A proline in a loop just beyond a helix is the landmark of this site on the target, a GNAT family acetyltransferase from Gammaproteobacteria. The binder is a nanobody, whose starting design gathers leucine, valine and methionine side chains around that proline. Every structure and outcome described here comes from computation, and none has been measured in an assay.

Target sequence: MPYQPIFELTHNHTLELLALYRKQWWSTSRTLEQTQLCIENSTLCVGIVNEEQQLIGFARVLSDKVFKALIFDVIVDSDYQGQGISTLNLDCIKTHPSLARVQHFELYCLPDMFDFYRKQGFSDEVSGVKLMRLTNPILDNK

Starting nanobody: DVQLVESGGGLVQPGGSLRLSCAASESISGLDYMAWYRQGPGEQRELVAVIIPHGVKMYADSVKGRFTISRDNAKNMVYLLMSNLRPEDTAVYYCNRPKYGPWGQGTQVTVSS

Computed backbone of the complex, before any changes:
Amino acid sequence: MPYQPIFELTHNHTLELLALYRKQWWSTSRTLEQTQLCIENSTLCVGIVNEEQQLIGFARVLSDKVFKALIFDVIVDSDYQGQGISTLNLDCIKTHPSLARVQHFELYCLPDMFDFYRKQGFSDEVSGVKLMRLTNPILDNK
Amino acid sequence: DVQLVESGGGLVQPGGSLRLSCAASESISGLDYMAWYRQGPGEQRELVAVIIPHGVKMYADSVKGRFTISRDNAKNMVYLLMSNLRPEDTAVYYCNRPKYGPWGQGTQVTVSS
Repeated sequence: MPYQPIFELTHNHTLELLALYRKQWWSTSRTLEQTQLCIENSTLCVGIVNEEQQLIGFARVLSDKVFKALIFDVIVDSDYQGQGISTLNLDCIKTHPSLARVQHFELYCLPDMFDFYRKQGFSDEVSGVKLMRLTNPILDNK
Repeated sequence: DVQLVESGGGLVQPGGSLRLSCAASESISGLDYMAWYRQGPGEQRELVAVIIPHGVKMYADSVKGRFTISRDNAKNMVYLLMSNLRPEDTAVYYCNRPKYGPWGQGTQVTVSS
């Protein structure tokens, strides 16, 4: 595989990440400022680049480095899917020394992704724990 | 069970270099990662370097830029090249994959003037 992980995104990589976000149903409206802020506030970002140093995969982690590492925004460029890029990204996250003491790696996914994540060692058997969401009541999103 | 035997430790002055070796009893080419850990006096064991099958290398911040992990699949060896050593690098160094096996005896590295 000629693709390489990077752990720090350049400005150009951030612009490319924004383009990747625009293609995802859950992030089509993200701005450059929001993208910069989420990178800056993530414990770890992992990008995957091609031979031309273009960003073709991404994931980011929020972690206390003790108990939990939450994995967000797992993306592979549509032209590069089916080549093990998400697996490489997740392998980097699961074995990263900055997260070596974390007890659990967790993520959210749709059920059609269960088989993929189970092959990566994830399980949905979490003792009946469920997601509860409060939409931010003071957010001015109009 | 893959047995891992560490060697190459010793006494070295600050600023010096050492290369640690890890000999595996079985082929390492199919393993999902190989790692070096260390444990200093009175400290918890710390992960310092990881190498995964694509040749990706990751390091703890405390050793980044000074240590290099590598592997030789043909010889079933993993190495840790340590440069610009500091007194705080003094520890017993282990090559292990804790999910898959017990800790070995390790190899002592002592950095002192």

Residues are numbered sequentially along each chain, without an antibody scheme. The proline, target P97, meets the binder's framework residue L47 and CDR2 residues V50 and M58. Along the neighboring helix, binder Y33, I52 and H54 rest on target T95, D91 and L88, respectively. Binder V56 lies against target P5, while framework Q44 and R45 hydrogen-bond to target R101. Each variant is made from the best design so far, called the parent, and is compared with it.

## Variant 1: I52A+M58Q

The double CDR2 mutation I52A+M58Q ranks lower than the starting design. In the parent, I52 leans on target D91, and M58 lies across a patch formed by target F7, C92, T95, H96 and P97. The variant cannot be placed reliably on the target, so its contacts are unknown. Alanine removes bulk and glutamine puts a polar amide in place of a hydrophobic chain, so either could loosen the packing, but their effects cannot be separated here.

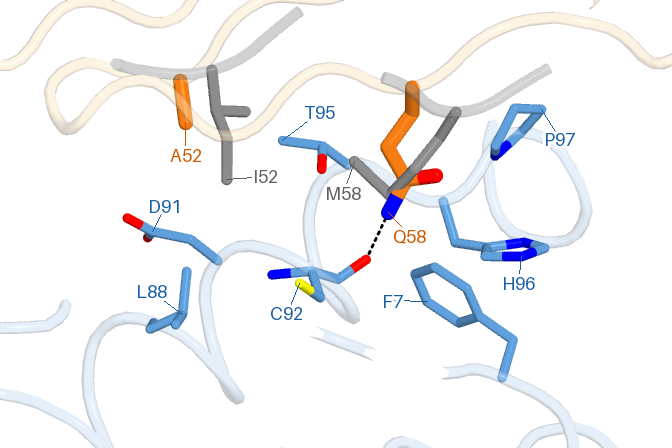
I52A+M58Q, with old side chains in gray, new ones in orange, and target residues including F7, D91, C92, T95 and P97 in blue. Throughout, dashed lines are the polar contacts of just the one model drawn; a bond that most other predictions lack is treated as absent in the text.

## Variant 2: V50R

V50R is predicted to destabilize the complex and is set aside. The parent's valine, in CDR2, sits against the ring of target P97, a pairing of small nonpolar groups. With arginine, no dependable binding arrangement emerges. A long, charged side chain is probably hard to accommodate in that space.

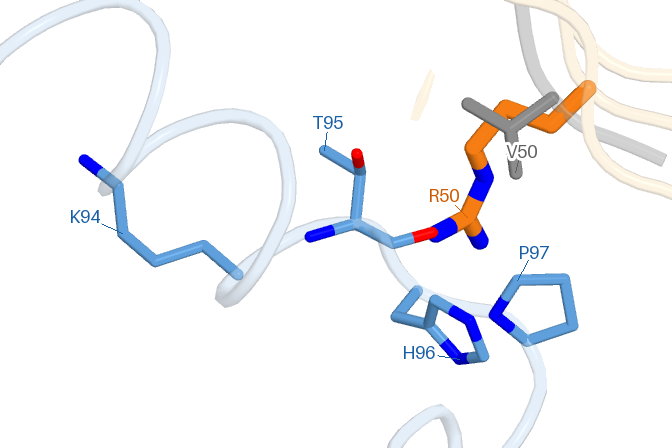
V50R beside target K94, T95, H96 and P97.

## Variant 3: M58H

M58H comes out behind in the prediction, leaving the starting design as the parent. Methionine is flexible and can follow the uneven surface between target F7 and P97, whereas histidine presents a rigid, more polar ring. A poorer fit is a reasonable inference, although the variant's placement is too uncertain to show it.

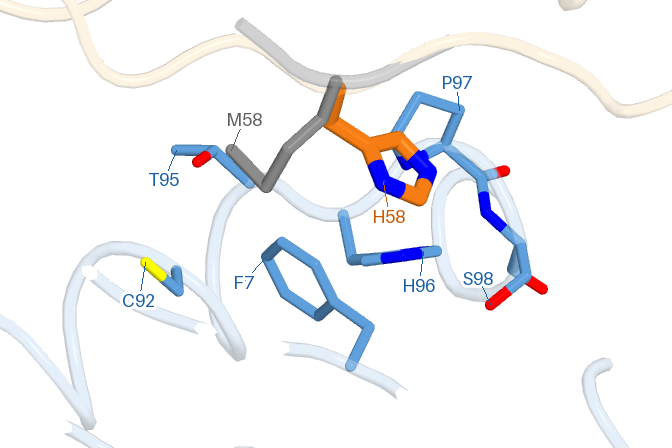
M58H laid onto the parent's pose, with target F7, C92, T95, H96, P97 and S98.

## Variant 4: G55N

G55N, in CDR2, brings a predicted gain. Neither glycine nor asparagine keeps a steady contact with the target, so direct interactions do not explain the result. Asparagine may influence the shape of the loop: in this design, binder I52 reaches target C92 and T95 as well as D91, and binder H54 rests on target M1 instead of L88. The variant becomes the parent.

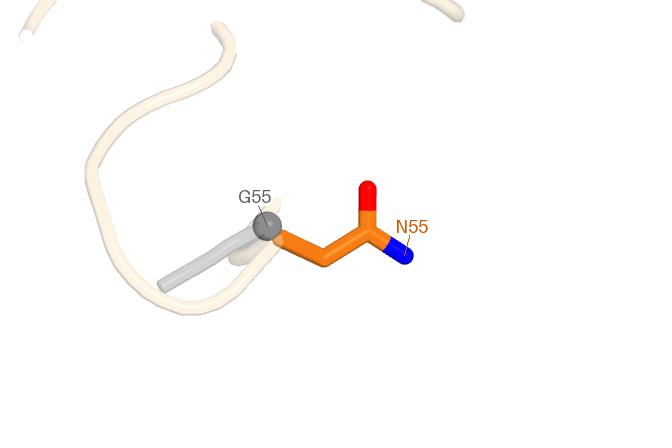
G55N on the binder, with no target residue near enough to be drawn.

## Variant 5: V50M

V50M is predicted to weaken binding and is not kept. It replaces the valine that meets target P97, and the resulting complex cannot be modelled with confidence. Methionine is hydrophobic and uncharged, so charge alone is unlikely to account for the losses at this position. What it shares with arginine is greater length and the absence of valine's branch near the backbone.

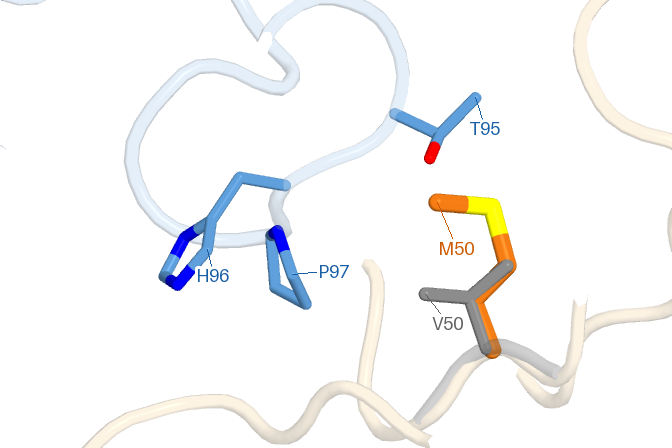
V50M superimposed on the parent's pose, next to target T95, H96 and P97.

## Variant 6: V50F

With V50F, the predicted loss is large. Aromatic rings often stack well on proline, yet exchanging the valine beside target P97 for phenylalanine leaves no trustworthy pose. All three replacements tried here are larger than valine, which suggests that extra volume keeps the surrounding surfaces from meeting. The parent retains V50.

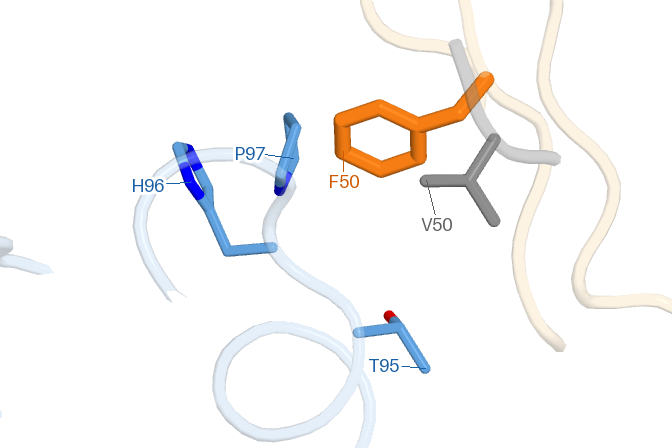
V50F with target T95, H96 and P97.

## Variant 7: Y59F

Y59F ranks about level with the parent and is not carried forward. Either ring at this CDR2 position only grazes target H96 and P97. The tyrosine hydroxyl, which is all that the mutation removes, appears to contribute little to the interface.

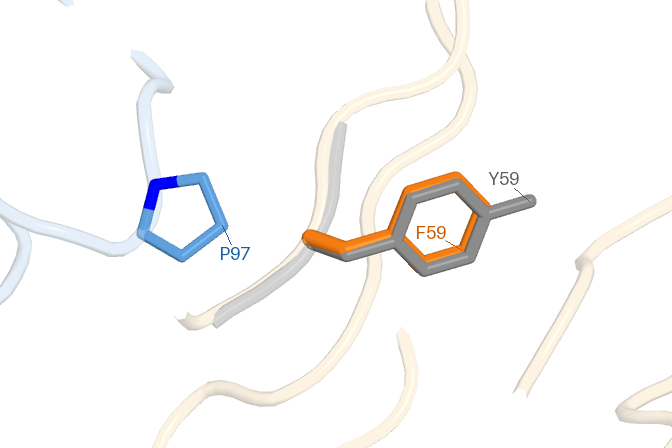
Y59F near target P97.

## Variant 8: I52G

I52G ranks far lower, so the parent stands. Its isoleucine covers target D91, C92 and T95 on the helix, while the glycine variant finds no well-defined position. Removing the side chain takes away that packing surface and may also make CDR2 more mobile. Together with I52A+M58Q, the result suggests that position 52 needs bulk, even though nearby position 50 seems to have no room for more.

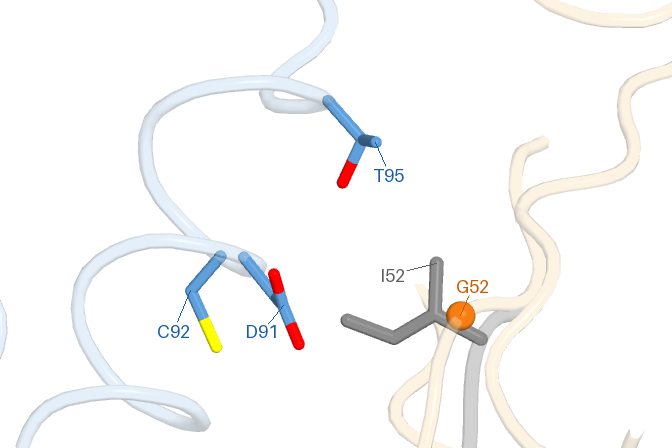
I52G opposite target D91, C92 and T95.

## Variant 9: H54F

H54F leaves the prediction essentially unchanged. Phenylalanine lies against target M1, as the parent's CDR2 histidine does. This contact seems not to depend on histidine's ring nitrogens or to benefit from a more hydrophobic ring. H54 stays.

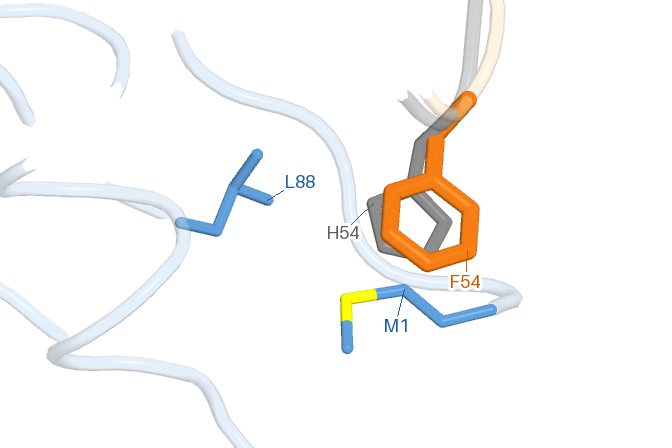
H54F alongside target M1 and L88.

## Variant 10: Y33R

Y33R, in CDR1, is predicted to strengthen binding greatly. Where tyrosine rests on target T95, arginine lies along target D91 and forms a salt bridge with it. Binder P98, in CDR3, also gains a contact with target T95, so the threonine acquires another partner. Pairing the acidic side chain on the helix with a positive charge is the likeliest source of the gain, perhaps helped by this new packing. The new parent carries Y33R+G55N.

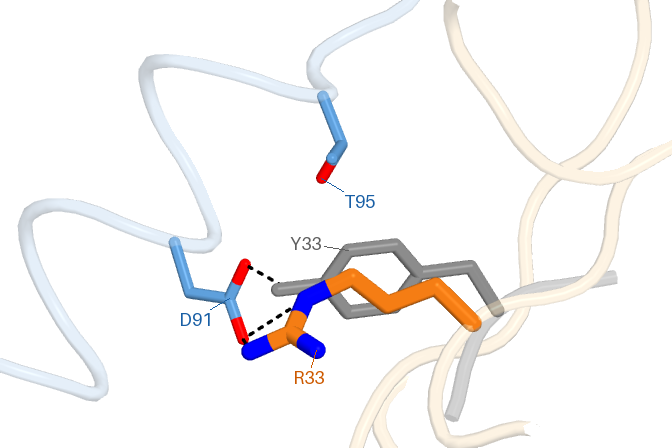
Y33R with target D91 and T95.

## Variant 11: S29T

S29T has no appreciable effect on the ranking and is dropped. This CDR1 position makes no lasting contact with the target as either serine or threonine, so the added methyl group presumably has nothing there to engage.

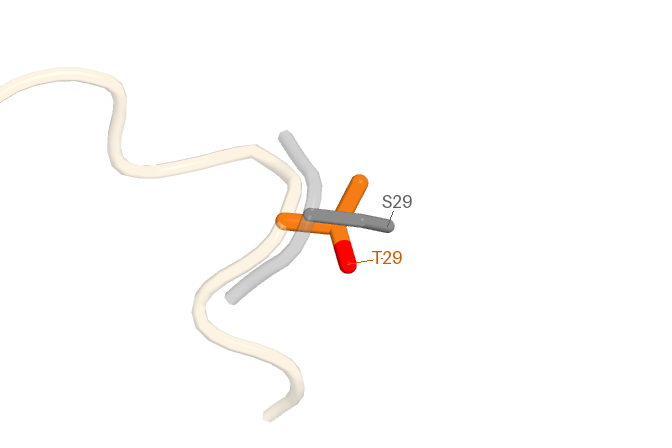
S29T on the binder, with no target residue within drawing distance.

## Variant 12: P98V+K99R

The CDR3 pair P98V+K99R comes out ahead in the prediction. Valine keeps the contact that proline makes with target T95. The parent's K99 only brushes target K94 and F105, but R99 hydrogen-bonds to the backbone of target K94, L99 and V102 and settles against target F105.

Backbone carbonyls are often left available where a helix gives way to a loop, and arginine's broad guanidinium group can bridge them more readily than lysine's amine. The contacts therefore point toward K99R, but neither mutation is tested alone, and the gain belongs to the pair. Both pass into the parent.

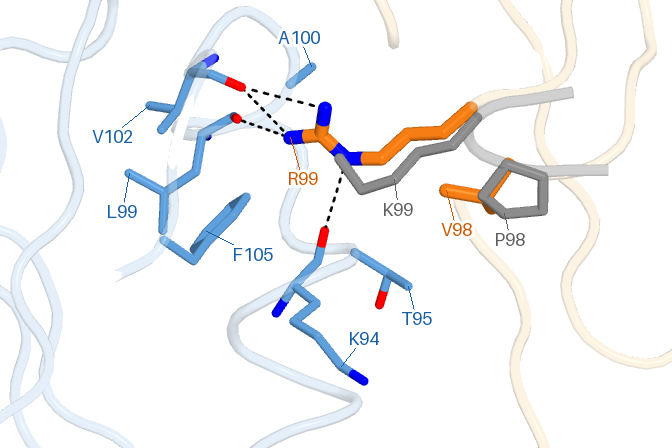
P98V+K99R among target K94, T95, L99, A100, V102 and F105.

## Variant 13: H54Y

H54Y is neutral in the prediction, and the parent keeps its histidine. Tyrosine preserves the contact with target M1, with no new interaction evident for its hydroxyl. As with phenylalanine earlier, the choice of ring at this position seems to matter little.

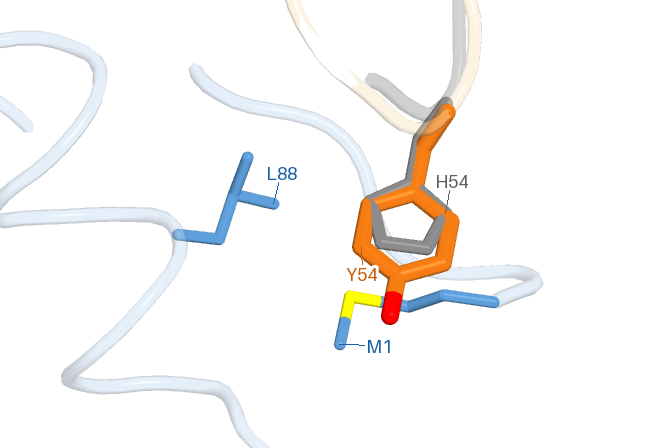
H54Y next to target M1 and L88.

## Variant 14: R33K

R33K ranks about the same as the parent. Lysine retains both the packing and the salt bridge with target D91, although it also lies near the like charge of target K94. That proximity carries no clear net cost, which suggests that the main requirement is a positive charge able to reach the aspartate. R33 is retained.

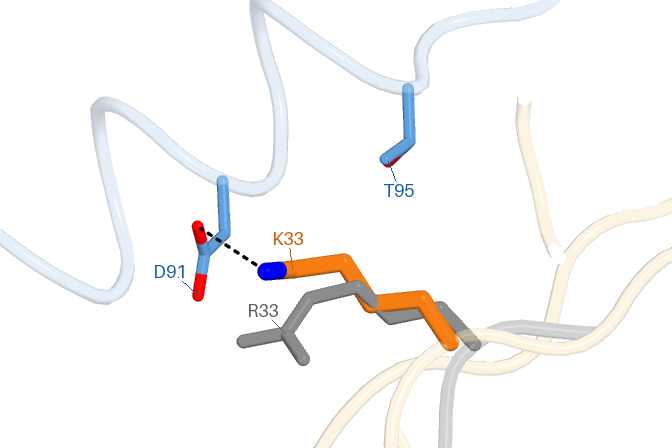
R33K beside target D91 and T95.

## Variant 15: K57T

K57T yields neither a predicted gain nor a loss and is not adopted. This CDR2 residue has no consistent target contact before or after the mutation. Elsewhere, binder R33 loses its packing against target D91, a change that evidently has little effect on the ranking.

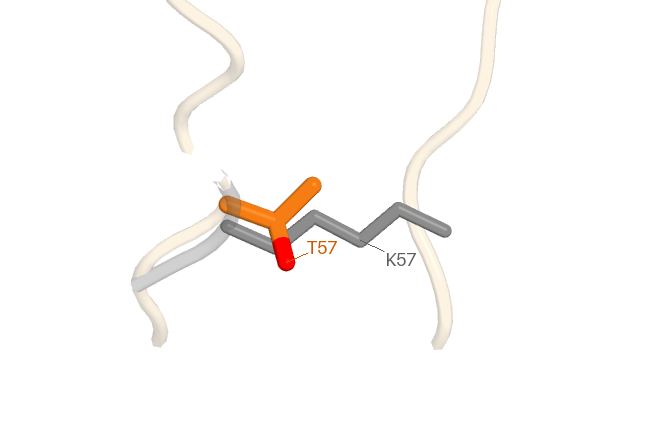
K57T on the binder, with no target residue close enough to appear.

## The final design

The best design is variant 12, which carries Y33R+G55N+P98V+K99R. It ranks far higher than the starting nanobody, and its interface is predicted with confidence.

Final nanobody: DVQLVESGGGLVQPGGSLRLSCAASESISGLDRMAWYRQGPGEQRELVAVIIPHNVKMYADSVKGRFTISRDNAKNMVYLLMSNLRPEDTAVYYCNRVRYGPWGQGTQVTVSS

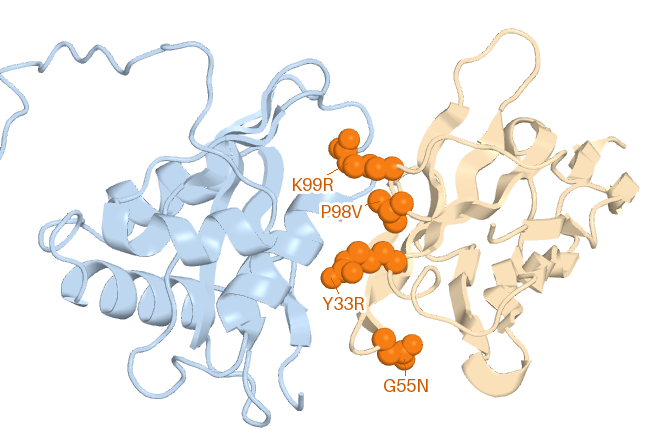
The whole final complex, with the target in pale blue, the binder in pale orange, and the side chains that differ from the start as orange spheres.

The predictions favor a closely fitted hydrophobic center. Binder V50, accompanied by L47, suits target P97 with a small branched side chain. Binder I52 supplies aliphatic bulk against the helix, and M58 provides a flexible nonpolar chain for the patch around target F7, C92 and H96. The changes to avoid are larger residues at position 50, removal of the side chain at 52, and histidine, or possibly other polar residues, at 58.

Around that center, the predictions favor positive side chains with specific partners. Binder position 33 takes arginine or lysine to pair with target D91. In CDR3, V98 and R99 are favored together, with valine against target T95 and arginine reaching the backbone where the helix becomes a loop. Asparagine is preferred to glycine at binder position 55, apparently for an indirect reason.

Binder Q44 and R45 remain against target R101, and binder V56 against target P5, but like L47 they are untested by mutation. The substitutions tried at binder positions 29, 54, 57 and 59 are tolerated without any predicted benefit.